# Fitting a nanobody to an ASCH domain protein

How does a binder cover greasy side chains when charged and polar ones sit right beside them? This largely helical site on an ASCH domain-containing protein from Thermoactinomycetaceae mixes leucines and aromatic rings with glutamates, lysine and asparagine, which need either water or a partner.

The target sequence: MKQSTRFDEKEYILISLKPQFYELIMAGKKKHEFRNRFPNKKINAFIYVTKPIGAIKALLELDEPIWEPKDLVGHEGVGVQEFIHGQKPGRMALPIKNIHPLKKEVDLTILKNEFNTSAPQSYIYLHKKPELLNYLLSLV

The starting nanobody: EVKLVESGGGLVQPGGSLRLSCAASGSSIRAFIMGWYRQTPGKQRDLVADITVLGDTDYGDSVKGRFTISRDNTKNTVYLQMNSLKPEDTAVYYCYGRLVLGGEYWGQGTQVTVSS

Co-folded model of the target and the binder:
Amino acid sequence: MKQSTRFDEKEYILISLKPQFYELIMAGKKKHEFRNRFPNKKINAFIYVTKPIGAIKALLELDEPIWEPKDLVGHEGVGVQEFIHGQKPGRMALPIKNIHPLKKEVDLTILKNEFNTSAPQSYIYLHKKPELLNYLLSLV
Amino acid sequence: EVKLVESGGGLVQPGGSLRLSCAASGSSIRAFIMGWYRQTPGKQRDLVADITVLGDTDYGDSVKGRFTISRDNTKNTVYLQMNSLKPEDTAVYYCYGRLVLGGEYWGQGTQVTVSS
């Protein structure tokens, strides 16, 4: 009862991230994800880290998107100054509130063969893949 | 709809062995915490064993060292190997599955009787 309530009111997606940016997030040096197209709400994002890693490694809790450059003034991290000055890290900034490494990574072979899921080109809503979502949550 | 079906129960002498199987249908068990409970008349269901998605196991105190739970996700099946059976192991054994987002699922039960 208590565990199901913890997760069942949240939107979950799967997105791709290059290894270098993933490492910057894990090091605390990147505090916002920047995207041109993204849901305009709080989102829990499982991160597929692209090749050569090729695996889902973490869940990020993303806060509501920030659209206006002025609203990032005073914030720190990779991409922030570019966003403030209109220099294309993305049209919106997604604050990273929490980072949850998975107990075990989920590689592309498992995704394809057991969950009929490819690496996302943009983002995938995980409510459309309930078996995969439950599996990923069991690893948080 | 997820359905769990137990098999392998029966009558066995003290000191004997049985292997219970739980076949799942309607969904892959890969995302499930799976387990076995047992119940004697007039009592609550007691945990016998469970196994996480990563294969970590937990056992009831009275069965530790005698029972082994395992899962085979490719066969969508969970097993309970019961060795050194005692009369107090006599019970209806229920297969059990649980999801993070979702409910609990139970089989119909299989009778195990340990008797001379």

Numbering runs sequentially along each chain, with no antibody scheme. At each step, a script mutates the binding loops (CDRs) of the incumbent, the best design so far. All structures and binding outcomes here come from computation, and none from experiment.

1. What do R30Y and L54F do? In CDR1, R30 forms a salt bridge with target E114 and lies against F115 and Y135. In CDR2, L54 touches target K103, K104 and L139. Predicted binding is sharply reduced. No reliable pose emerges, but losing the charge pair may contribute.

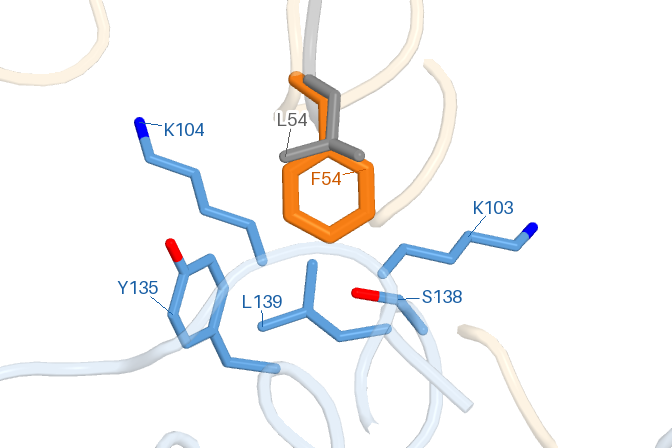
L54F overlaid on the incumbent's pose near target K103, K104 and L139, with the old side chain gray, the new one orange and target residues blue. Each close-up shows one of several predicted models, with close polar atoms joined by dashes; a bond that most other predictions lack is treated as absent in the text.

2. How about S27N with R98L? S27 in CDR1 hydrogen-bonds to target E131, while R98 in CDR3 has no consistent partner. The pair comes out far behind in the prediction. Its placement is uncertain, so contacts cannot explain why.

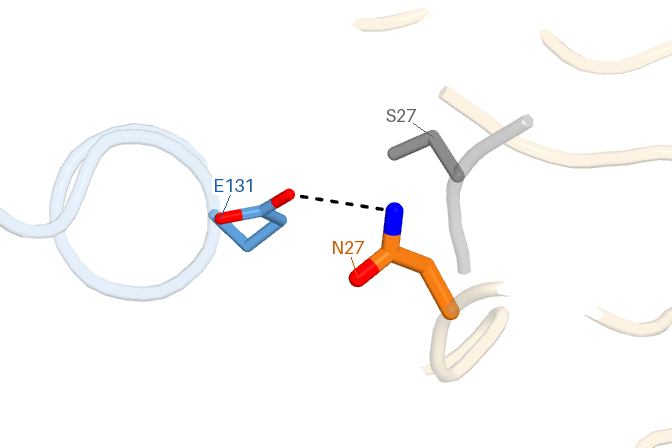
S27N beside target E131.

3. What follows from A31S and L101I? A31 in CDR1 rests on target N134 and Y135. L101 in CDR3 touches target F7, D8, L133 and L137, with a backbone hydrogen bond to N134. Predicted binding is improved, and both mutations carry forward. S31 keeps alanine's contacts and adds a hydrogen bond to the backbone of target E131, while I101 loses only L133. A small hydroxyl finding a partner plausibly helps, though neither mutation is tested alone.

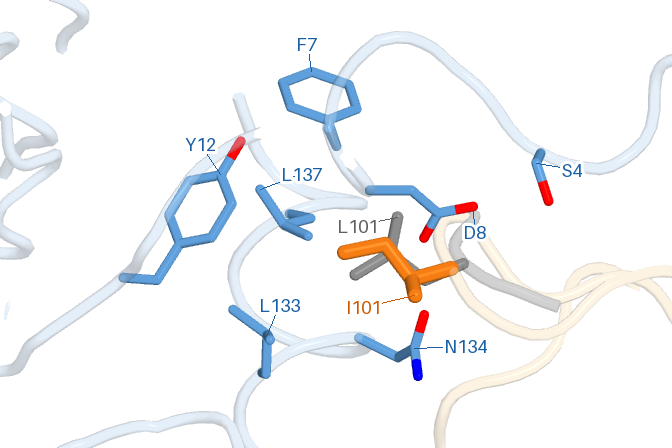
L101I among target F7, D8, L133, N134 and L137.

4. Where do S27P and V100T lead? S27 bonds to target E131, and V100 in CDR3 meets target F7, L137 and S138, with a backbone hydrogen bond to N134. The change is predicted to impair binding severely. P27 only grazes E131, and T100 keeps N134 and L137 but loses F7 and S138. Removing one hydroxyl and placing another among nonpolar groups could both be costly.

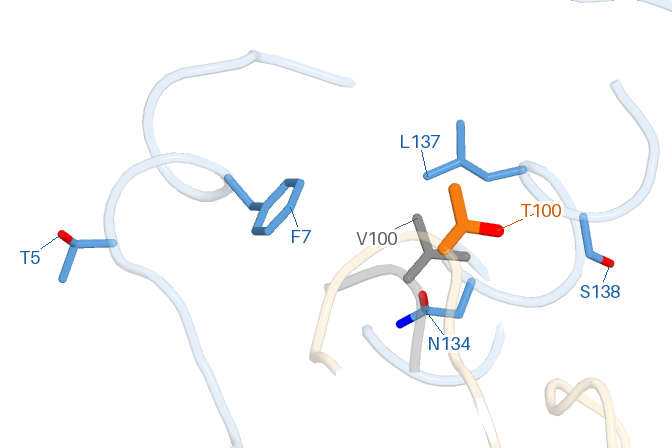
V100T near target F7, N134, L137 and S138.

5. What happens with I101V and G103K, both in CDR3? I101 contacts target F7, D8, N134 and L137, while G103 brushes target Q3. Predicted binding falls steeply, and the pose is unresolved. Valine may fill too little space, or the loop may need glycine's flexibility.

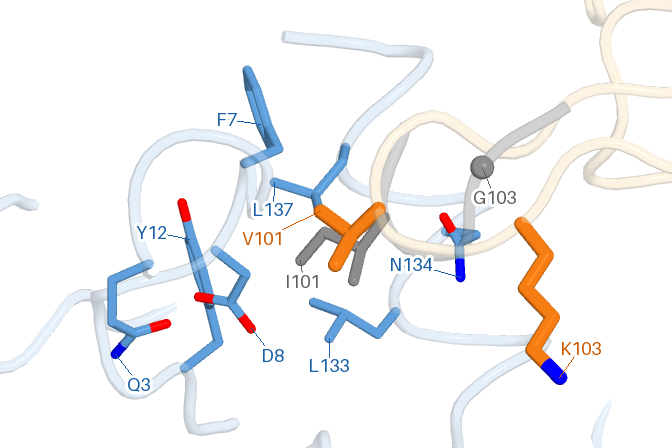
I101V and G103K with target Q3, F7, D8 and L137.

6. How do two aromatics, S31F and V100Y, fare? S31 bonds to the backbone of target E131, and V100 sits against target F7, L137 and S138. The variant lands far behind in the prediction, without a dependable pose. Phenylalanine cannot make serine's side-chain bond, and either ring may be too bulky.

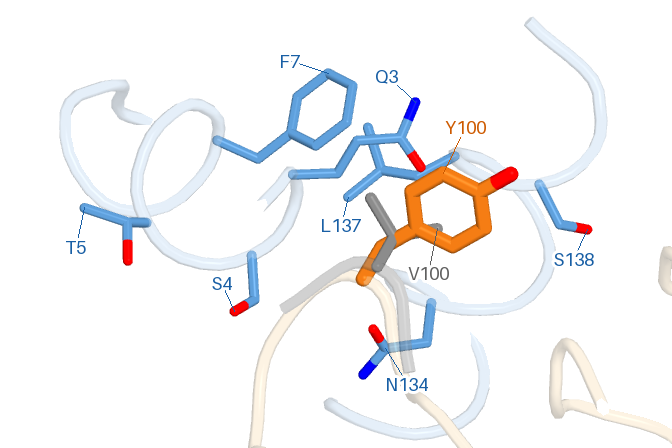
V100Y near target F7, L137 and S138.

7. What if I101V comes with G103F? I101 leans on target F7, D8 and L137, and G103 just reaches target Q3. Predicted binding is greatly reduced, with no clear docking. The explanations from step 5 could apply, but both steps alter the same two positions, so the cause stays ambiguous.

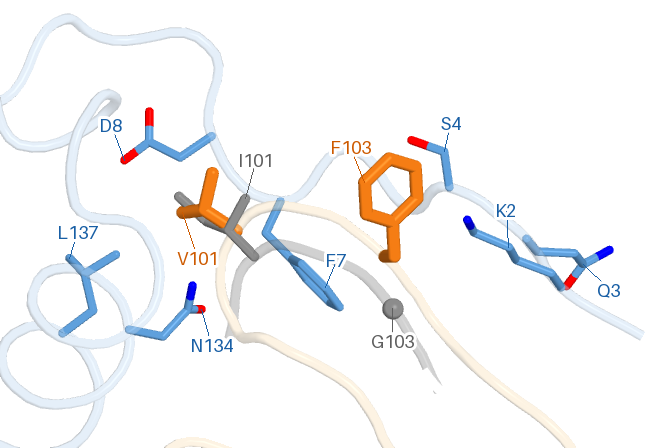
I101V and G103F with target Q3, F7 and L137.

8. What comes of S31D and V100P? S31 bonds to target E131's backbone, and V100 makes a backbone hydrogen bond to target N134. Together they are predicted to impair binding heavily. No trustworthy pose results, but aspartate could repel E131, and proline lacks a backbone NH to donate.

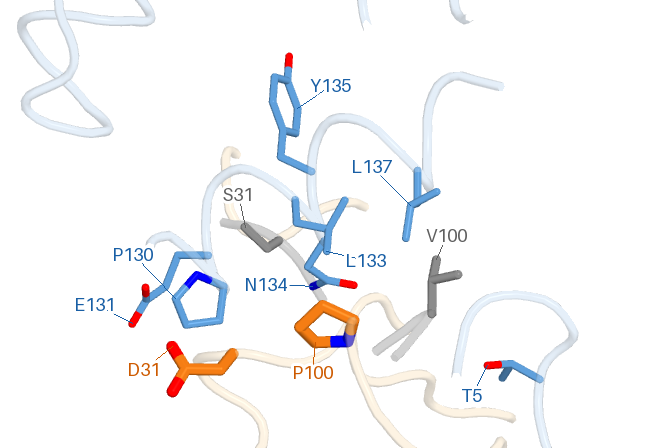
V100P and S31D near target E131, N134 and L137.

9. Do S31I and G102A make a difference? S31 touches target E131, N134 and Y135, whereas G102 in CDR3 makes no lasting contact. Predicted binding drops a long way, leaving the geometry uncertain. Isoleucine trades a hydroxyl for bulk, and alanine may restrict the loop.

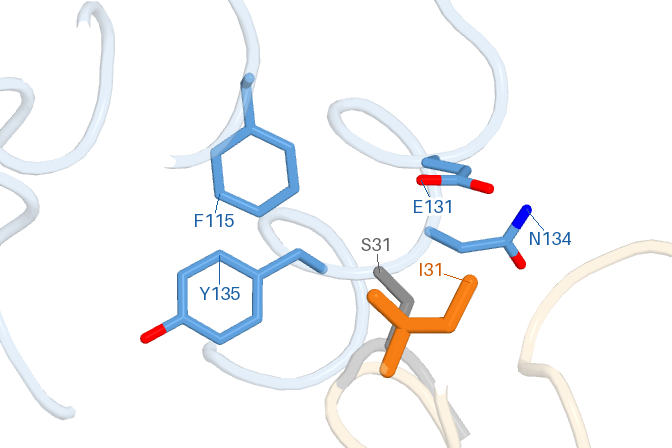
S31I among target F115, E131, N134 and Y135.

10. What about R30K with S31E? R30 pairs with target E114, and S31 with the backbone of target E131. This design trails far behind in the prediction and cannot be placed reliably. Lysine preserves the positive charge, so suspicion falls more on the new acid near two target glutamates.

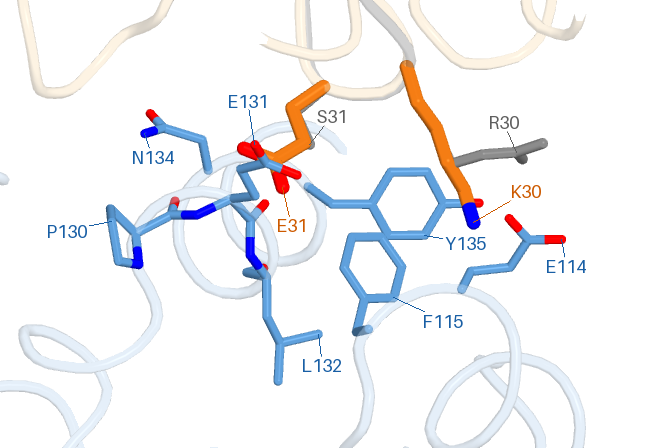
S31E and R30K overlaid on the incumbent's pose, near target E114, F115 and E131.

11. How does CDR2 respond to V53S and L54W? V53 rests on target Y135 and S138, and L54 on target K104 and L139. Predicted binding is much reduced. Yet S53 keeps Y135 and hydrogen-bonds to S138, while W54 adds target K103 and S138. These contacts do not explain the loss, and show that touching more residues need not help.

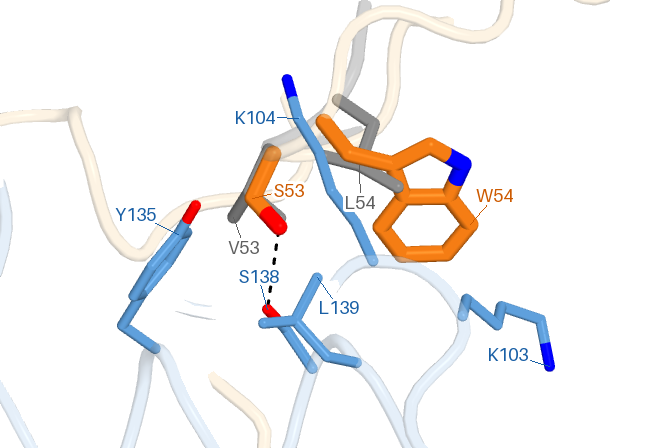
L54W and V53S with target K103, K104, Y135, S138 and L139.

12. What is the effect of L99P and I101K? L99 in CDR3 lies against target N134, and I101 against target F7, D8 and L137. The pair is predicted to weaken binding greatly, and no convincing pose appears. Proline may distort the loop, and burying lysine's charge beside nonpolar groups is probably expensive.

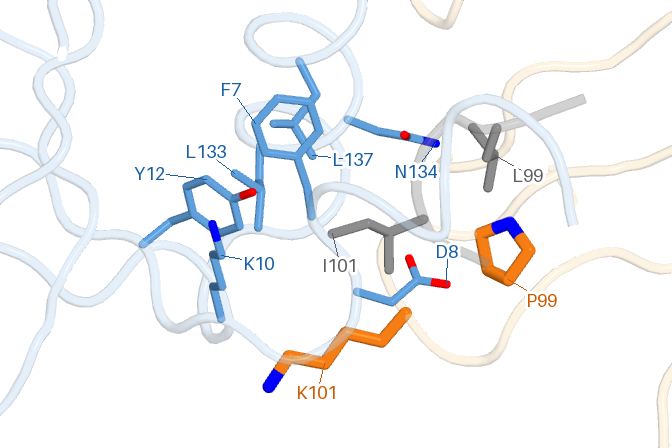
I101K and L99P near target F7, D8, N134 and L137.

13. What happens when L54Q and L99V replace two leucines? L54 meets target K104 and L139, and L99 meets target N134. The prediction puts this variant far behind, with its placement unsettled. Glutamine may be too polar for L139, or valine too short to reach N134.

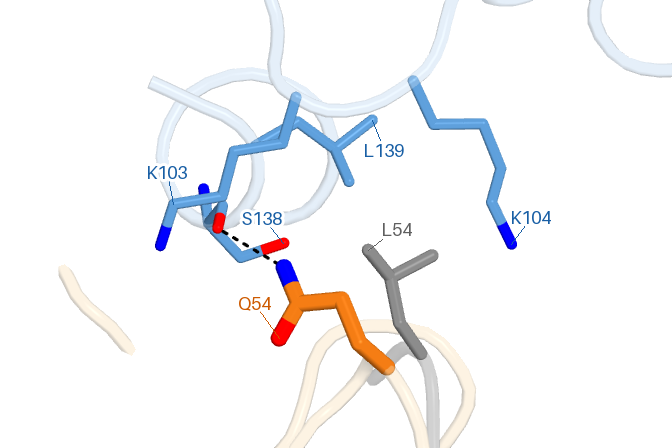
L54Q beside target K104 and L139.

14. Where do R30K and L54V take the design? R30 contacts target E114, F115 and Y135, and L54 contacts target K104 and L139. The pair comes out ahead in the prediction and joins the incumbent. K30 gives up Y135 but keeps F115, forms salt bridges with both target E114 and E131, and hydrogen-bonds to E114's backbone. V54 retains leucine's partners. Nearby, S31 gains packing against target E131 and V53 against target L139, while S27 loses its bond to E131. The double salt bridge may help, as may a closer CDR2 fit, but their shares cannot be separated.

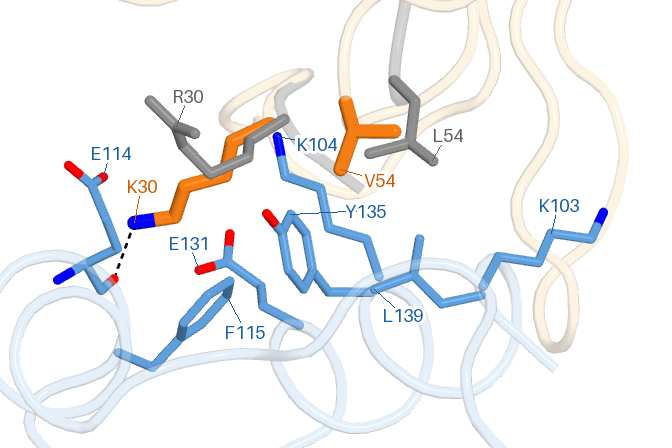
R30K and L54V with target K104, E114, F115, E131 and L139.

15. How do V54F and I101V play out? V54 touches target K104 and L139, and I101 now sits on target F7 and L137, still bonding to N134. Predicted binding is strongly reduced, with no firm pose. Both new residues appeared in earlier losing pairs, which hints at too much bulk at binder position 54 and too little at 101.

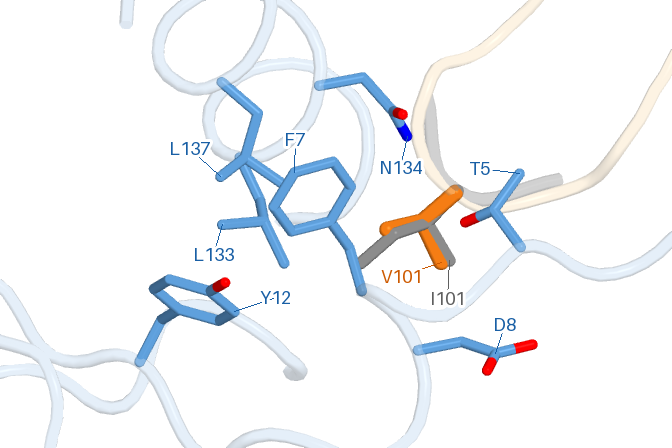
I101V near target F7, N134 and L137.

16. What does S31I do alongside E104K? S31 bonds to target E131's backbone and nestles against E131, N134 and Y135. The binder's E104, in CDR3, has no regular partner. The mutations are predicted to impair binding substantially. I31 touches target F115 and E131 but loses the hydrogen bond, N134 and Y135, and V54 loses target L139. The new lysine finds no steady contact. Isoleucine may fit poorly where serine sat, though the charge reversal could also matter.

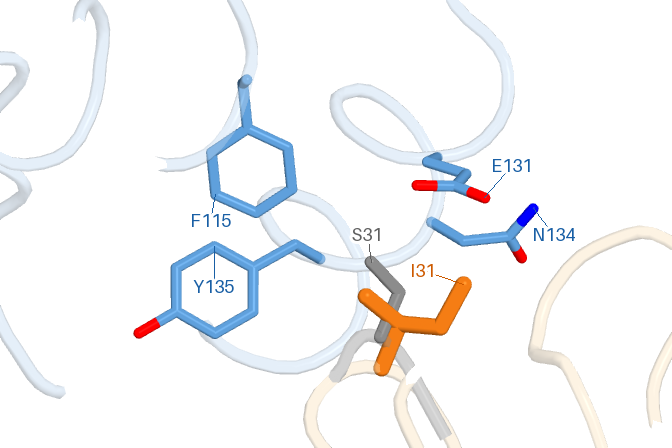
S31I with target F115, E131, N134 and Y135.

17. What results from V53I and I101S? V53 lies on target Y135, S138 and L139, and I101 on target F7 and L137. The variant falls far behind in the prediction, and its pose is unreliable. Serine probably sacrifices nonpolar packing, while isoleucine might crowd CDR2.

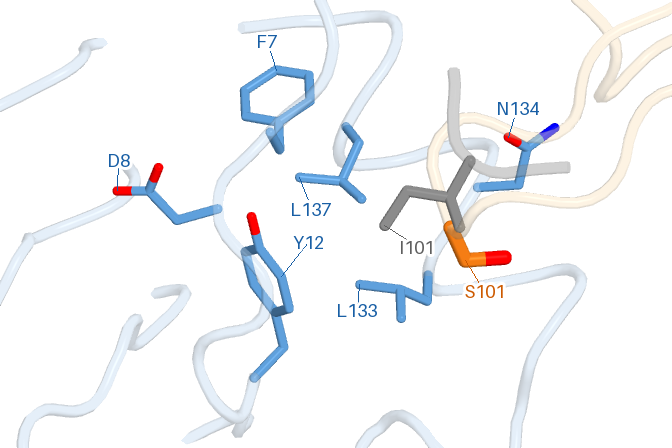
I101S beside target F7, N134 and L137.

The best design is the incumbent from step 14, carrying R30K, A31S, L54V and L101I. Its predicted binding is far better than the starting nanobody's, with moderate confidence in the modelled interface.

Its sequence: EVKLVESGGGLVQPGGSLRLSCAASGSSIKSFIMGWYRQTPGKQRDLVADITVVGDTDYGDSVKGRFTISRDNTKNTVYLQMNSLKPEDTAVYYCYGRLVIGGEYWGQGTQVTVSS

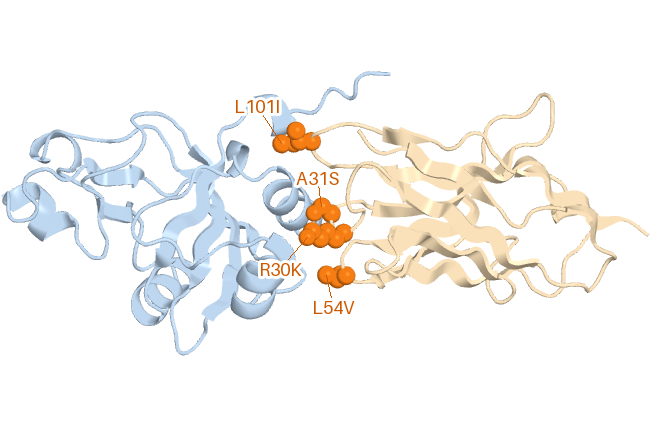
The final complex, with the target pale blue, the binder pale orange and side chains that differ from the start as orange spheres.

So what does this target want? In CDR1, the predictions favor a positive charge at position 30, where lysine reaches target E114 and E131, and a small residue at 31, where serine bonds to the target backbone. In CDR2, they favor compact nonpolar side chains, with valines at 53 and 54 covering target K104, Y135, S138 and L139. In CDR3, they favor the aliphatic run L99, V100 and I101, which covers target F7, N134, L137 and S138 and makes backbone hydrogen bonds to N134.

The predictions disfavor designs with acids or bulk at binder position 31, aromatics or glutamine at 54, proline at 99 or 100, smaller or polar residues at 101, or replacements for the glycines at 102 and 103. Because every mutation comes in a pair, these patterns are inferences, best supported where they recur.